# Reading a Nanobody Interface on a Lysine-Rich Helix

The target is a DUF465 domain-containing protein from Alphaproteobacteria, and the binder is a nanobody. Both chains are numbered sequentially from the first residue shown.

Target sequence: MAFLHHRSIRAGDERRLPMSLNGRISELSAKHRNLDEKISDEQKRPSADGLVLKDLKRQKLKVKEQLRHLKVS

Starting nanobody: QVQLQESGGGLVQPGGSLRLSCAASGDISSIGMVGWYRQSPGKQRELVATIDDDGSTAHVYSVKGRFTISRENAKNAWYLQMNSLKPEDTGVYYCHAFLGRNRESWGQGTQVTVSS

The predicted pose of the binder on its target:
């Protein structure tokens, strides 16, 4: 009988998430920060077009939705 | 389904102030972002300001320092405080909600006229 094969696998180590999942979360978080910077910059431009700002805010919302979906799991 | 109703528009002299209100009904929890847009005669509807569900705001340059978008969670209402109004601010102001998954809702609009 192989008692050594009954070793328990430790639960709760969040660092054991798949690297592709963690990589996606990191990439989306960086995109979120980049969009925040672009939104801030666009607000400062004297000739800023509201269409650009609208598009940046739409992109930010999509990234937030993707992050929420991934983090619920 | 989200329904939006604007109010607070009117006639005001240059340098004056108005506060626009947007009341929402229906599936409020689906709202990810609210924006105010305006449309002058002969022009395209343009963004003025936005506020996200996390409270983050943005304003276009032409209104920065004069207009402030805000939210009152207890009333399911959003506001646009407009100060130092100029004739160039004249137009129909629309409340807009982005519901996610490319869904959106528009109010009917409220007229703002800045004239001496």

Everything here, poses and outcomes alike, is computed by a structure prediction model rather than measured, and real binding may differ.

The nanobody sits mainly on a helical stretch of the target running from L53 to R68, rich in lysine and arginine. Its CDR2 supplies acids: D52 reaches target K57, K60 and K64, D53 pairs with K64 and R68, and D54 with K64. Beside them, binder A58 packs against target Q43, L53 and K57, while framework residues Y37, L47 and Y61 cover the neighbouring surface and loop. In CDR3, F98 rests on target R58 and L61. Each mutant below is compared with the running best, which at first is this starting design.

## 1. T50→K, S56→N and G100→E

Problem: In CDR2, T50 hydrogen-bonds to and packs against target K57, and S56 hydrogen-bonds to K60. In CDR3, G100 only grazes target E65. Summarise the predicted binding consequence of making all three edits.

Solution: Strongly reduced binding, by prediction; the starting design remains the running best. The model finds no pose it can trust, so the new contacts can't be read. A plausible reason is charge: K50 faces a lysine and E100 a glutamate. The trial can't apportion blame among the edits.

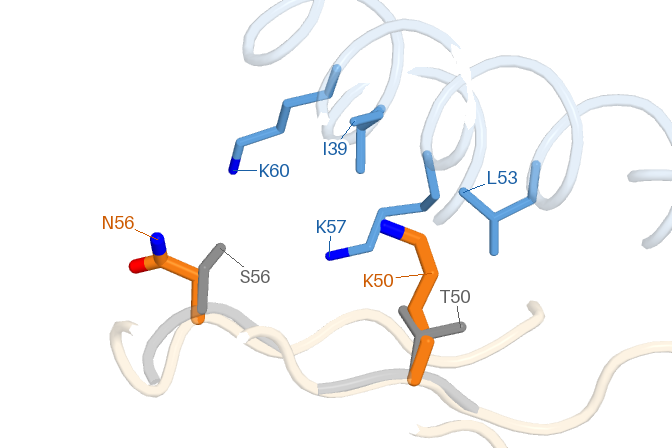
Edits T50→K and S56→N near target K57 and K60, with the old side chains gray, the new ones orange and the target's residues blue. Only one of the repeated predictions is pictured each time, with dashes for its possible hydrogen bonds; only those that persist from model to model count as bonds in the text.

## 2. T50→F

Problem: The same threonine, touching target K57, becomes a phenylalanine, alone this time. Is the predicted result a gain, a loss or no real change in binding?

Solution: A large predicted loss, so T50 stays. Again the complex has no dependable pose. Phenylalanine is much bulkier than threonine and can't hydrogen-bond through its side chain, which probably suits this spot poorly.

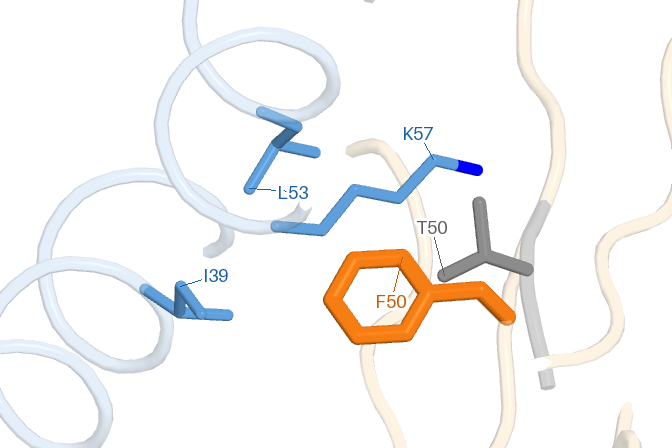
Edit T50→F near target I39, L53 and K57.

## 3. G32→Q

Problem: G32, in CDR1, has no side chain to offer and only brushes target L61. Does a glutamine here disrupt the nanobody's predicted association with the target?

Solution: No, association is predicted to improve, and Q32 joins the running best. The new side chain packs against target L61. Elsewhere, the backbone of binder L47 now hydrogen-bonds to the backbone of target D49, while T50 gives up its packing on K57. The likely benefit is simple reach: glutamine has a side chain to lay on the helix, and glycine doesn't.

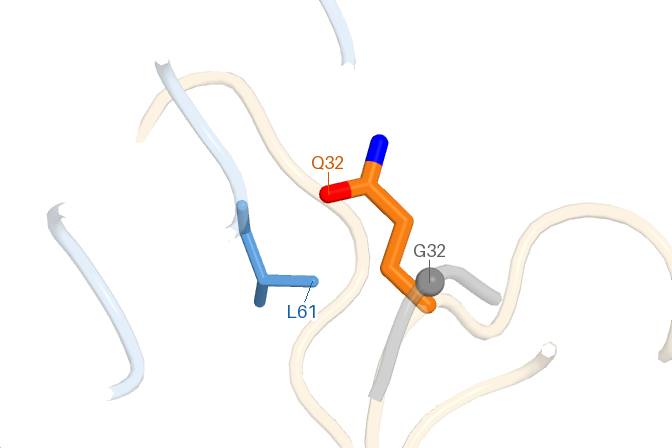
Edit G32→Q beside target L61.

## 4. D52→F and D54→G

Problem: Both CDR2 aspartates form salt bridges, D52 with target K57, K60 and K64, and D54 with K64. Summarise the predicted binding consequence of replacing them with phenylalanine and glycine.

Solution: Markedly reduced binding is predicted, and both aspartates stay. No reliable pose emerges. The mutant strips two negative charges from a surface crowded with lysines, which probably explains much of the damage, though the two edits aren't separated.

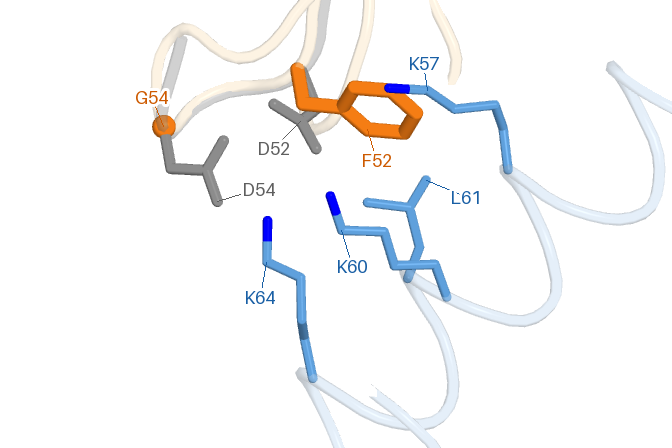
Edits D52→F and D54→G near target K57, K60, L61 and K64.

## 5. A58→F

Problem: A58, at the end of CDR2, is a small residue packed against target Q43 and L53. Say it becomes phenylalanine. Predicted gain, loss or no real change?

Solution: A heavy loss, according to the model, so the alanine is kept. The pose is no longer trustworthy. The likely culprit is size, since a large aromatic ring must fit where a single methyl group sat.

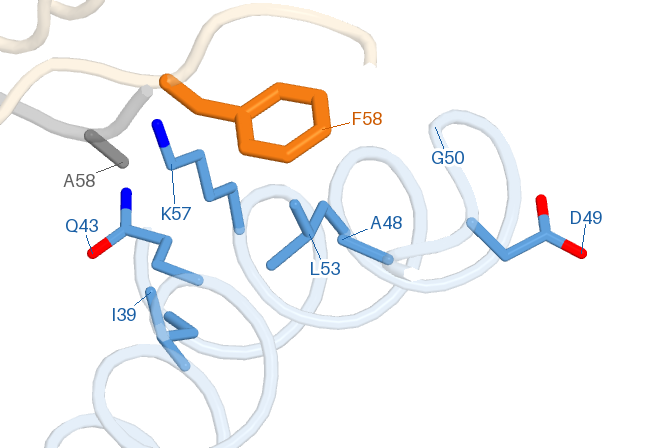
Edit A58→F among target Q43, G50, L53 and K57.

## 6. A58→S

Problem: The same alanine now becomes serine, a residue of nearly the same size but polar. Does this edit disrupt the predicted association?

Solution: Yes, severely, in the model's estimate, and A58 remains. Yet S58 still packs on target Q43 and L53, and touches K57 as well. Those contacts don't explain the drop. Serine's added polarity against L53 may matter, but that is only a guess.

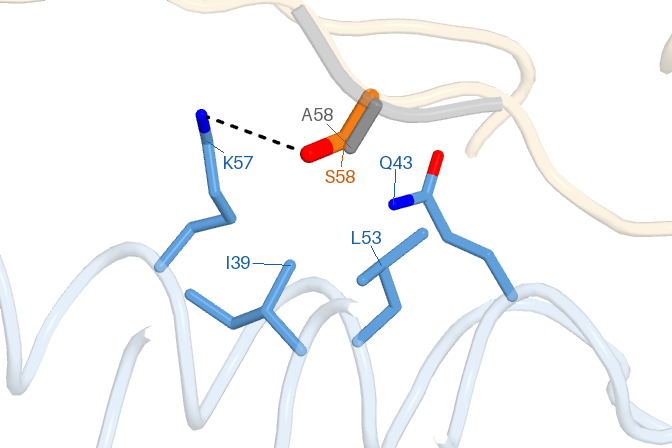
Edit A58→S beside target Q43, L53 and K57.

## 7. S56→D and F98→T

Problem: In the running best, the backbone of S56 hydrogen-bonds to target K57, and F98 packs on R58 and L61. One edit adds an acid in CDR2; the other trims an aromatic in CDR3. Summarise the predicted binding consequence.

Solution: Enhanced binding is predicted, and both edits are carried forward. D56 forms a salt bridge with target K60, while D52 lets go of that same lysine. T98 keeps the contact with L61 but no longer packs on R58. The new acid facing a lysine is the likelier source of the gain, although the pair was only tested together.

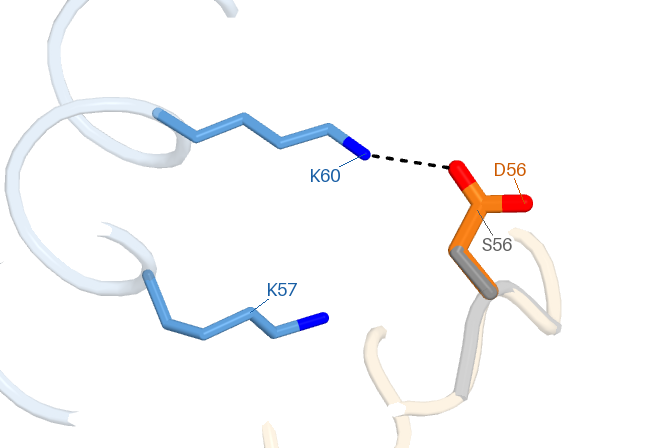
Edit S56→D near target K57 and K60.

## 8. T98→Q

Problem: T98, now in the running best, packs on target L61. Say a longer, polar glutamine takes its place. Gain, loss or no real change in predicted binding?

Solution: No real change is expected, so the running best keeps T98. Q98 packs on the same leucine. The extra length seems to buy no additional contact, which fits the flat result.

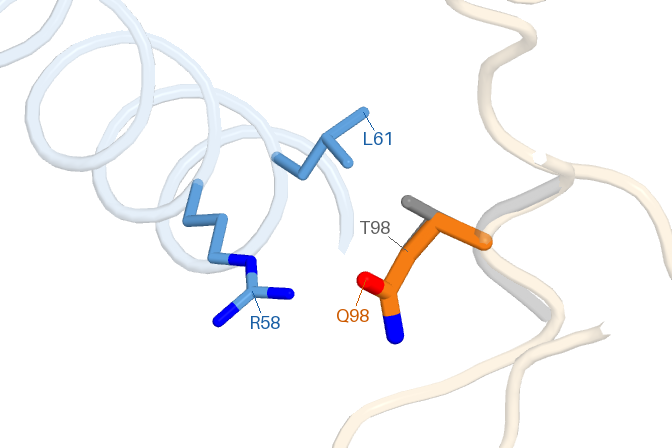
Edit T98→Q near target R58 and L61.

## 9. Q32→L and D52→Q

Problem: Q32 packs on target L61, and D52 now holds a salt bridge with K64. The mutant makes the first greasy and the second neutral. Does it disrupt the predicted association?

Solution: Yes, and the predicted harm is large; neither edit is kept. The model can't place the complex with any confidence. Losing the charge at position 52 beside the lysines is a reasonable suspect, but the leucine was never tested alone.

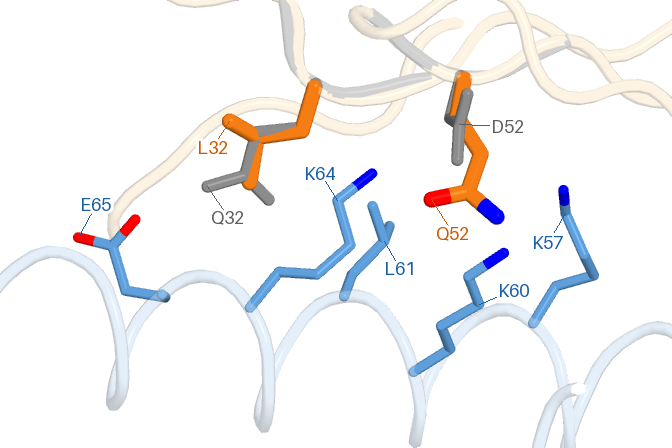
Edits Q32→L and D52→Q near target K60, L61, K64 and E65.

## 10. M33→E, G100→R and N102→D

Problem: M33, in CDR1, packs on target K57 and L61. In CDR3, G100 has no lasting contact, and N102 only skims R58 and K62. Summarise the predicted binding consequence of two new acids and one new arginine.

Solution: Enhanced binding, by prediction, and all three edits enter the running best. E33 keeps the packing of M33 and adds a salt bridge with target K57. D102 pairs with R58 and K62, and the existing D54 now reaches R68 too. R100 finds no stable partner on the target. The two acids facing basic residues probably drive the improvement, though their shares can't be separated.

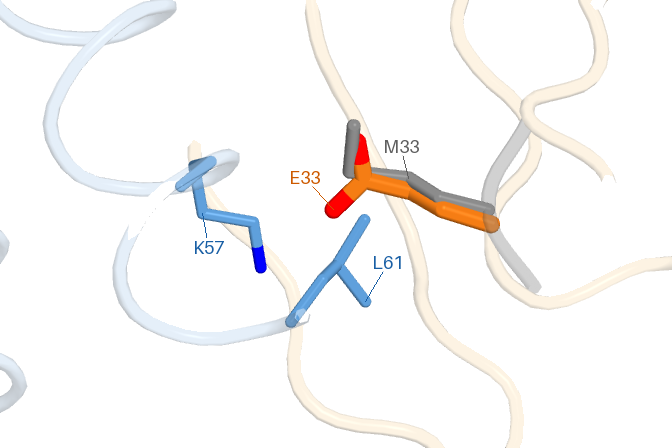
Edit M33→E beside target K57 and L61.

## 11. T50→P, D54→S and D102→N

Problem: T50 now barely meets target K57. D54 bridges K64 and R68, and D102 bridges R58 and K62. If all three are edited, is the predicted result a gain, a loss or no real change?

Solution: A large loss is predicted, and the running best is unchanged. No usable pose comes back. Two acids that were paired with basic residues are gone, which likely hurts, but the proline's part is unknown.

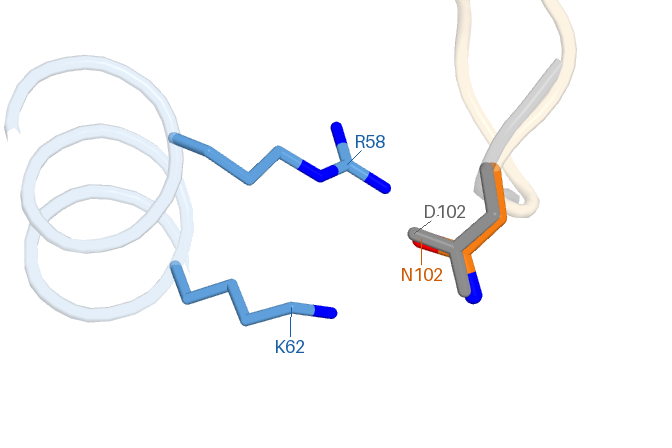
Edit D102→N near target R58 and K62.

## 12. Q32→Y, D56→Q and T98→W

Problem: Q32 now lies only loosely against target L61 and E65. D56 makes a salt bridge with K60 and a backbone hydrogen bond to K57, and T98 packs on L61. Does bringing in two aromatics and neutralising the acid disrupt the predicted association?

Solution: Yes, the model expects it to suffer badly, and all three edits are dropped. Y32 packs on target E65 and R68, and W98 spreads over K54, R58 and L61. Q56 keeps only a hydrogen bond to K60. Meanwhile, binder L47 leaves K54 and A58 leaves L53. More aromatic contact evidently doesn't compensate here; the lost charge at position 56 may be part of the reason.

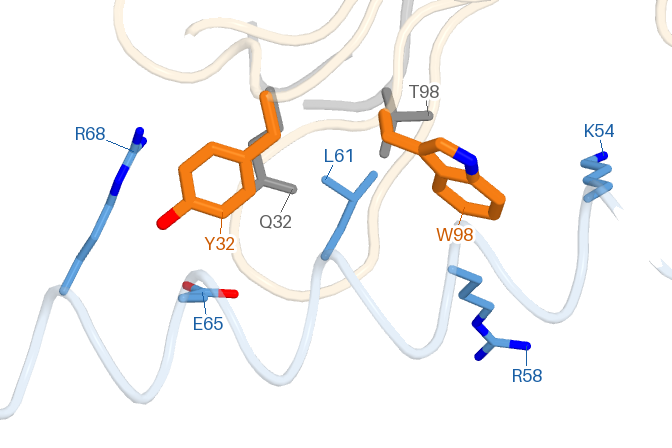
Edits Q32→Y and T98→W near target K54, R58, L61, E65 and R68.

## 13. E33→M, D53→S and D102→N

Problem: Each of these acids holds a salt bridge: E33 with target K57, D53 with K64 and R68, and D102 with R58 and K62. Summarise the predicted binding consequence of neutralising all three.

Solution: Reduced binding is predicted, and the acids stay. M33 still packs on K57, but S53 and N102 hold no lasting contact. D56 picks up a salt bridge with K64, while T98 loses L61. The drop is consistent with losing three negative charges against a basic surface, without showing which matters most.

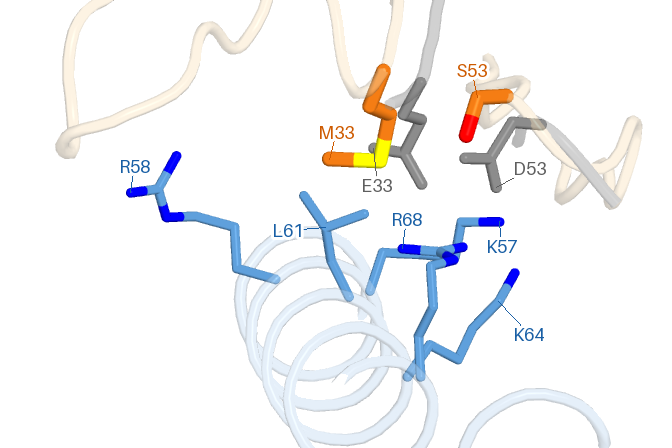
Edits E33→M and D53→S near target K57, L61, K64 and R68.

## 14. I28→V

Problem: I28 lies in CDR1 and makes no steady contact with the target. Say it becomes valine, slightly smaller and equally greasy. Gain, loss or no real change in predicted binding?

Solution: No real change is predicted, and I28 is retained. V28 doesn't touch the target either. A mild edit away from the interface would be expected to do little.

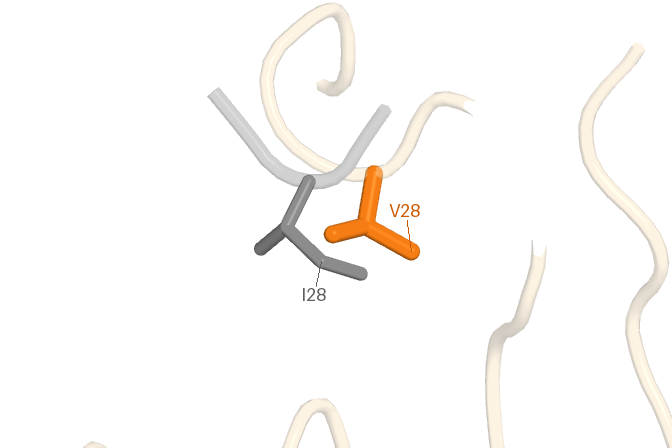
Edit I28→V, with no target residue close enough to be drawn.

## 15. D56→Y

Problem: D56 pairs with target K60 through a salt bridge and with K57 through a backbone hydrogen bond. Does a tyrosine in its place disrupt the predicted association?

Solution: Yes, profoundly, by the model's reckoning, so D56 stays. Y56 turns to another part of the target, packing on D36 and hydrogen-bonding to its backbone. T50 regains packing on K57, but D54 loses its salt bridge with R68. Trading a charged partner of K60 for a neutral ring is the probable cost.

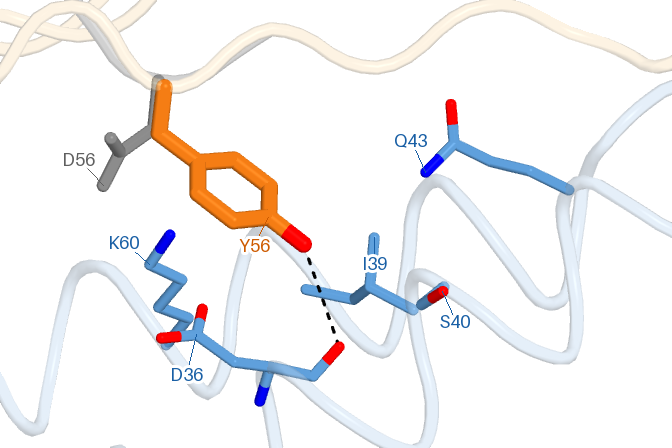
Edit D56→Y near target D36, Q43 and K60.

## 16. D54→P and D102→N

Problem: D54 bridges target K64 and R68, and D102 bridges R58 and K62. One becomes a rigid proline, the other a neutral asparagine. Summarise the predicted binding consequence.

Solution: Much reduced binding is the prediction, and neither edit is adopted. The pose is too uncertain to interpret. Both edits remove an acid facing basic residues, which likely contributes, but their effects remain entangled.

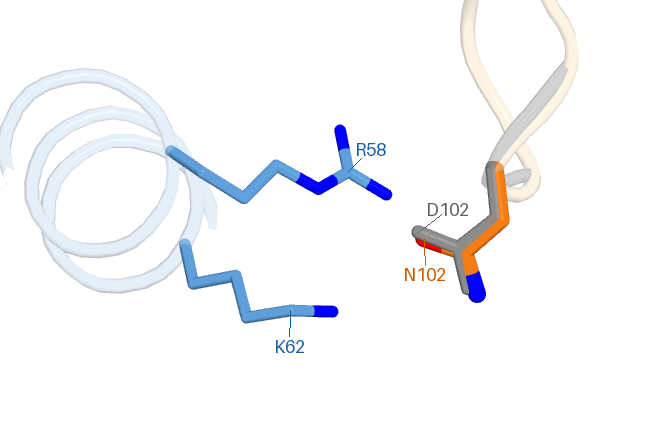
Edit D102→N near target R58 and K62.

## 17. D52→E

Problem: D52 holds a salt bridge with target K64. Glutamate keeps the charge and adds length. Is the predicted result a gain, a loss or no real change?

Solution: A loss, the model predicts, so the aspartate stays. On paper E52 does more, bridging K57, K60 and K64 and packing on K57, K60 and L61. But D53 and D54 both lose R68, and L47 loses its backbone bond with D49. The longer side chain may gain its contacts at its neighbours' expense.

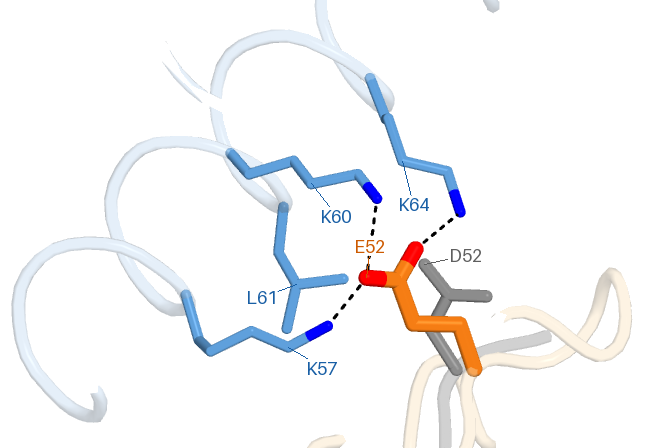
Edit D52→E near target K57, K60, L61 and K64.

## The best design

The overall best is the mutant from trial 10, carrying G32→Q, M33→E, S56→D, F98→T, G100→R and N102→D. It is predicted to be far better than the starting design, with moderate confidence in its interface.

Final nanobody: QVQLQESGGGLVQPGGSLRLSCAASGDISSIQEVGWYRQSPGKQRELVATIDDDGDTAHVYSVKGRFTISRENAKNAWYLQMNSLKPEDTGVYYCHATLRRDRESWGQGTQVTVSS

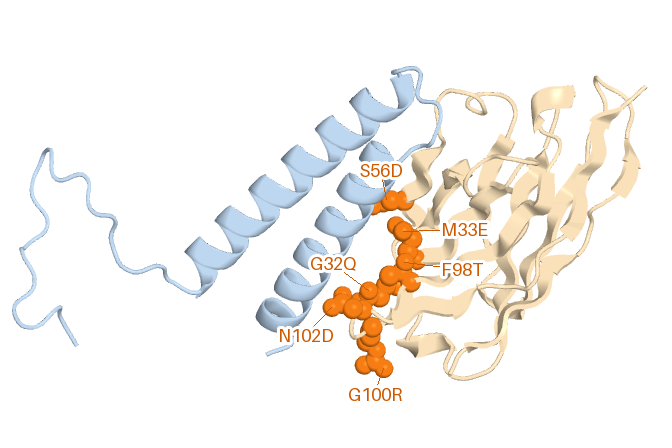
The whole final complex, with the target pale blue, the binder pale orange and the side chains that differ from the start as orange spheres.

## What this target wants from a binder

The predictions favor acids spread along the basic helix. Binder D52, D53, D54, D56, E33 and D102 together face target K57, R58, K60, K62, K64 and R68. The clearest single-edit evidence is at 56, where tyrosine fares far worse, and at 52, where even glutamate falls short, so length matters as well as charge. Support for acids at 33, 53, 54 and 102 comes only from combined edits.

Position 58 favors a small, nonpolar alanine beside target Q43 and L53; both phenylalanine and serine do far worse. At position 50, threonine is the safe choice: phenylalanine alone is heavily penalised, and lysine and proline appear only in losing combinations. Glutamine at 32 helps beside L61, while position 98 accepts threonine or glutamine equally.

What to avoid, on this evidence, is neutralising the acids, crowding positions 50 and 58, and judging a mutant by its number of contacts. Several mutants gain contacts and still rank lower, often as established ones slip away.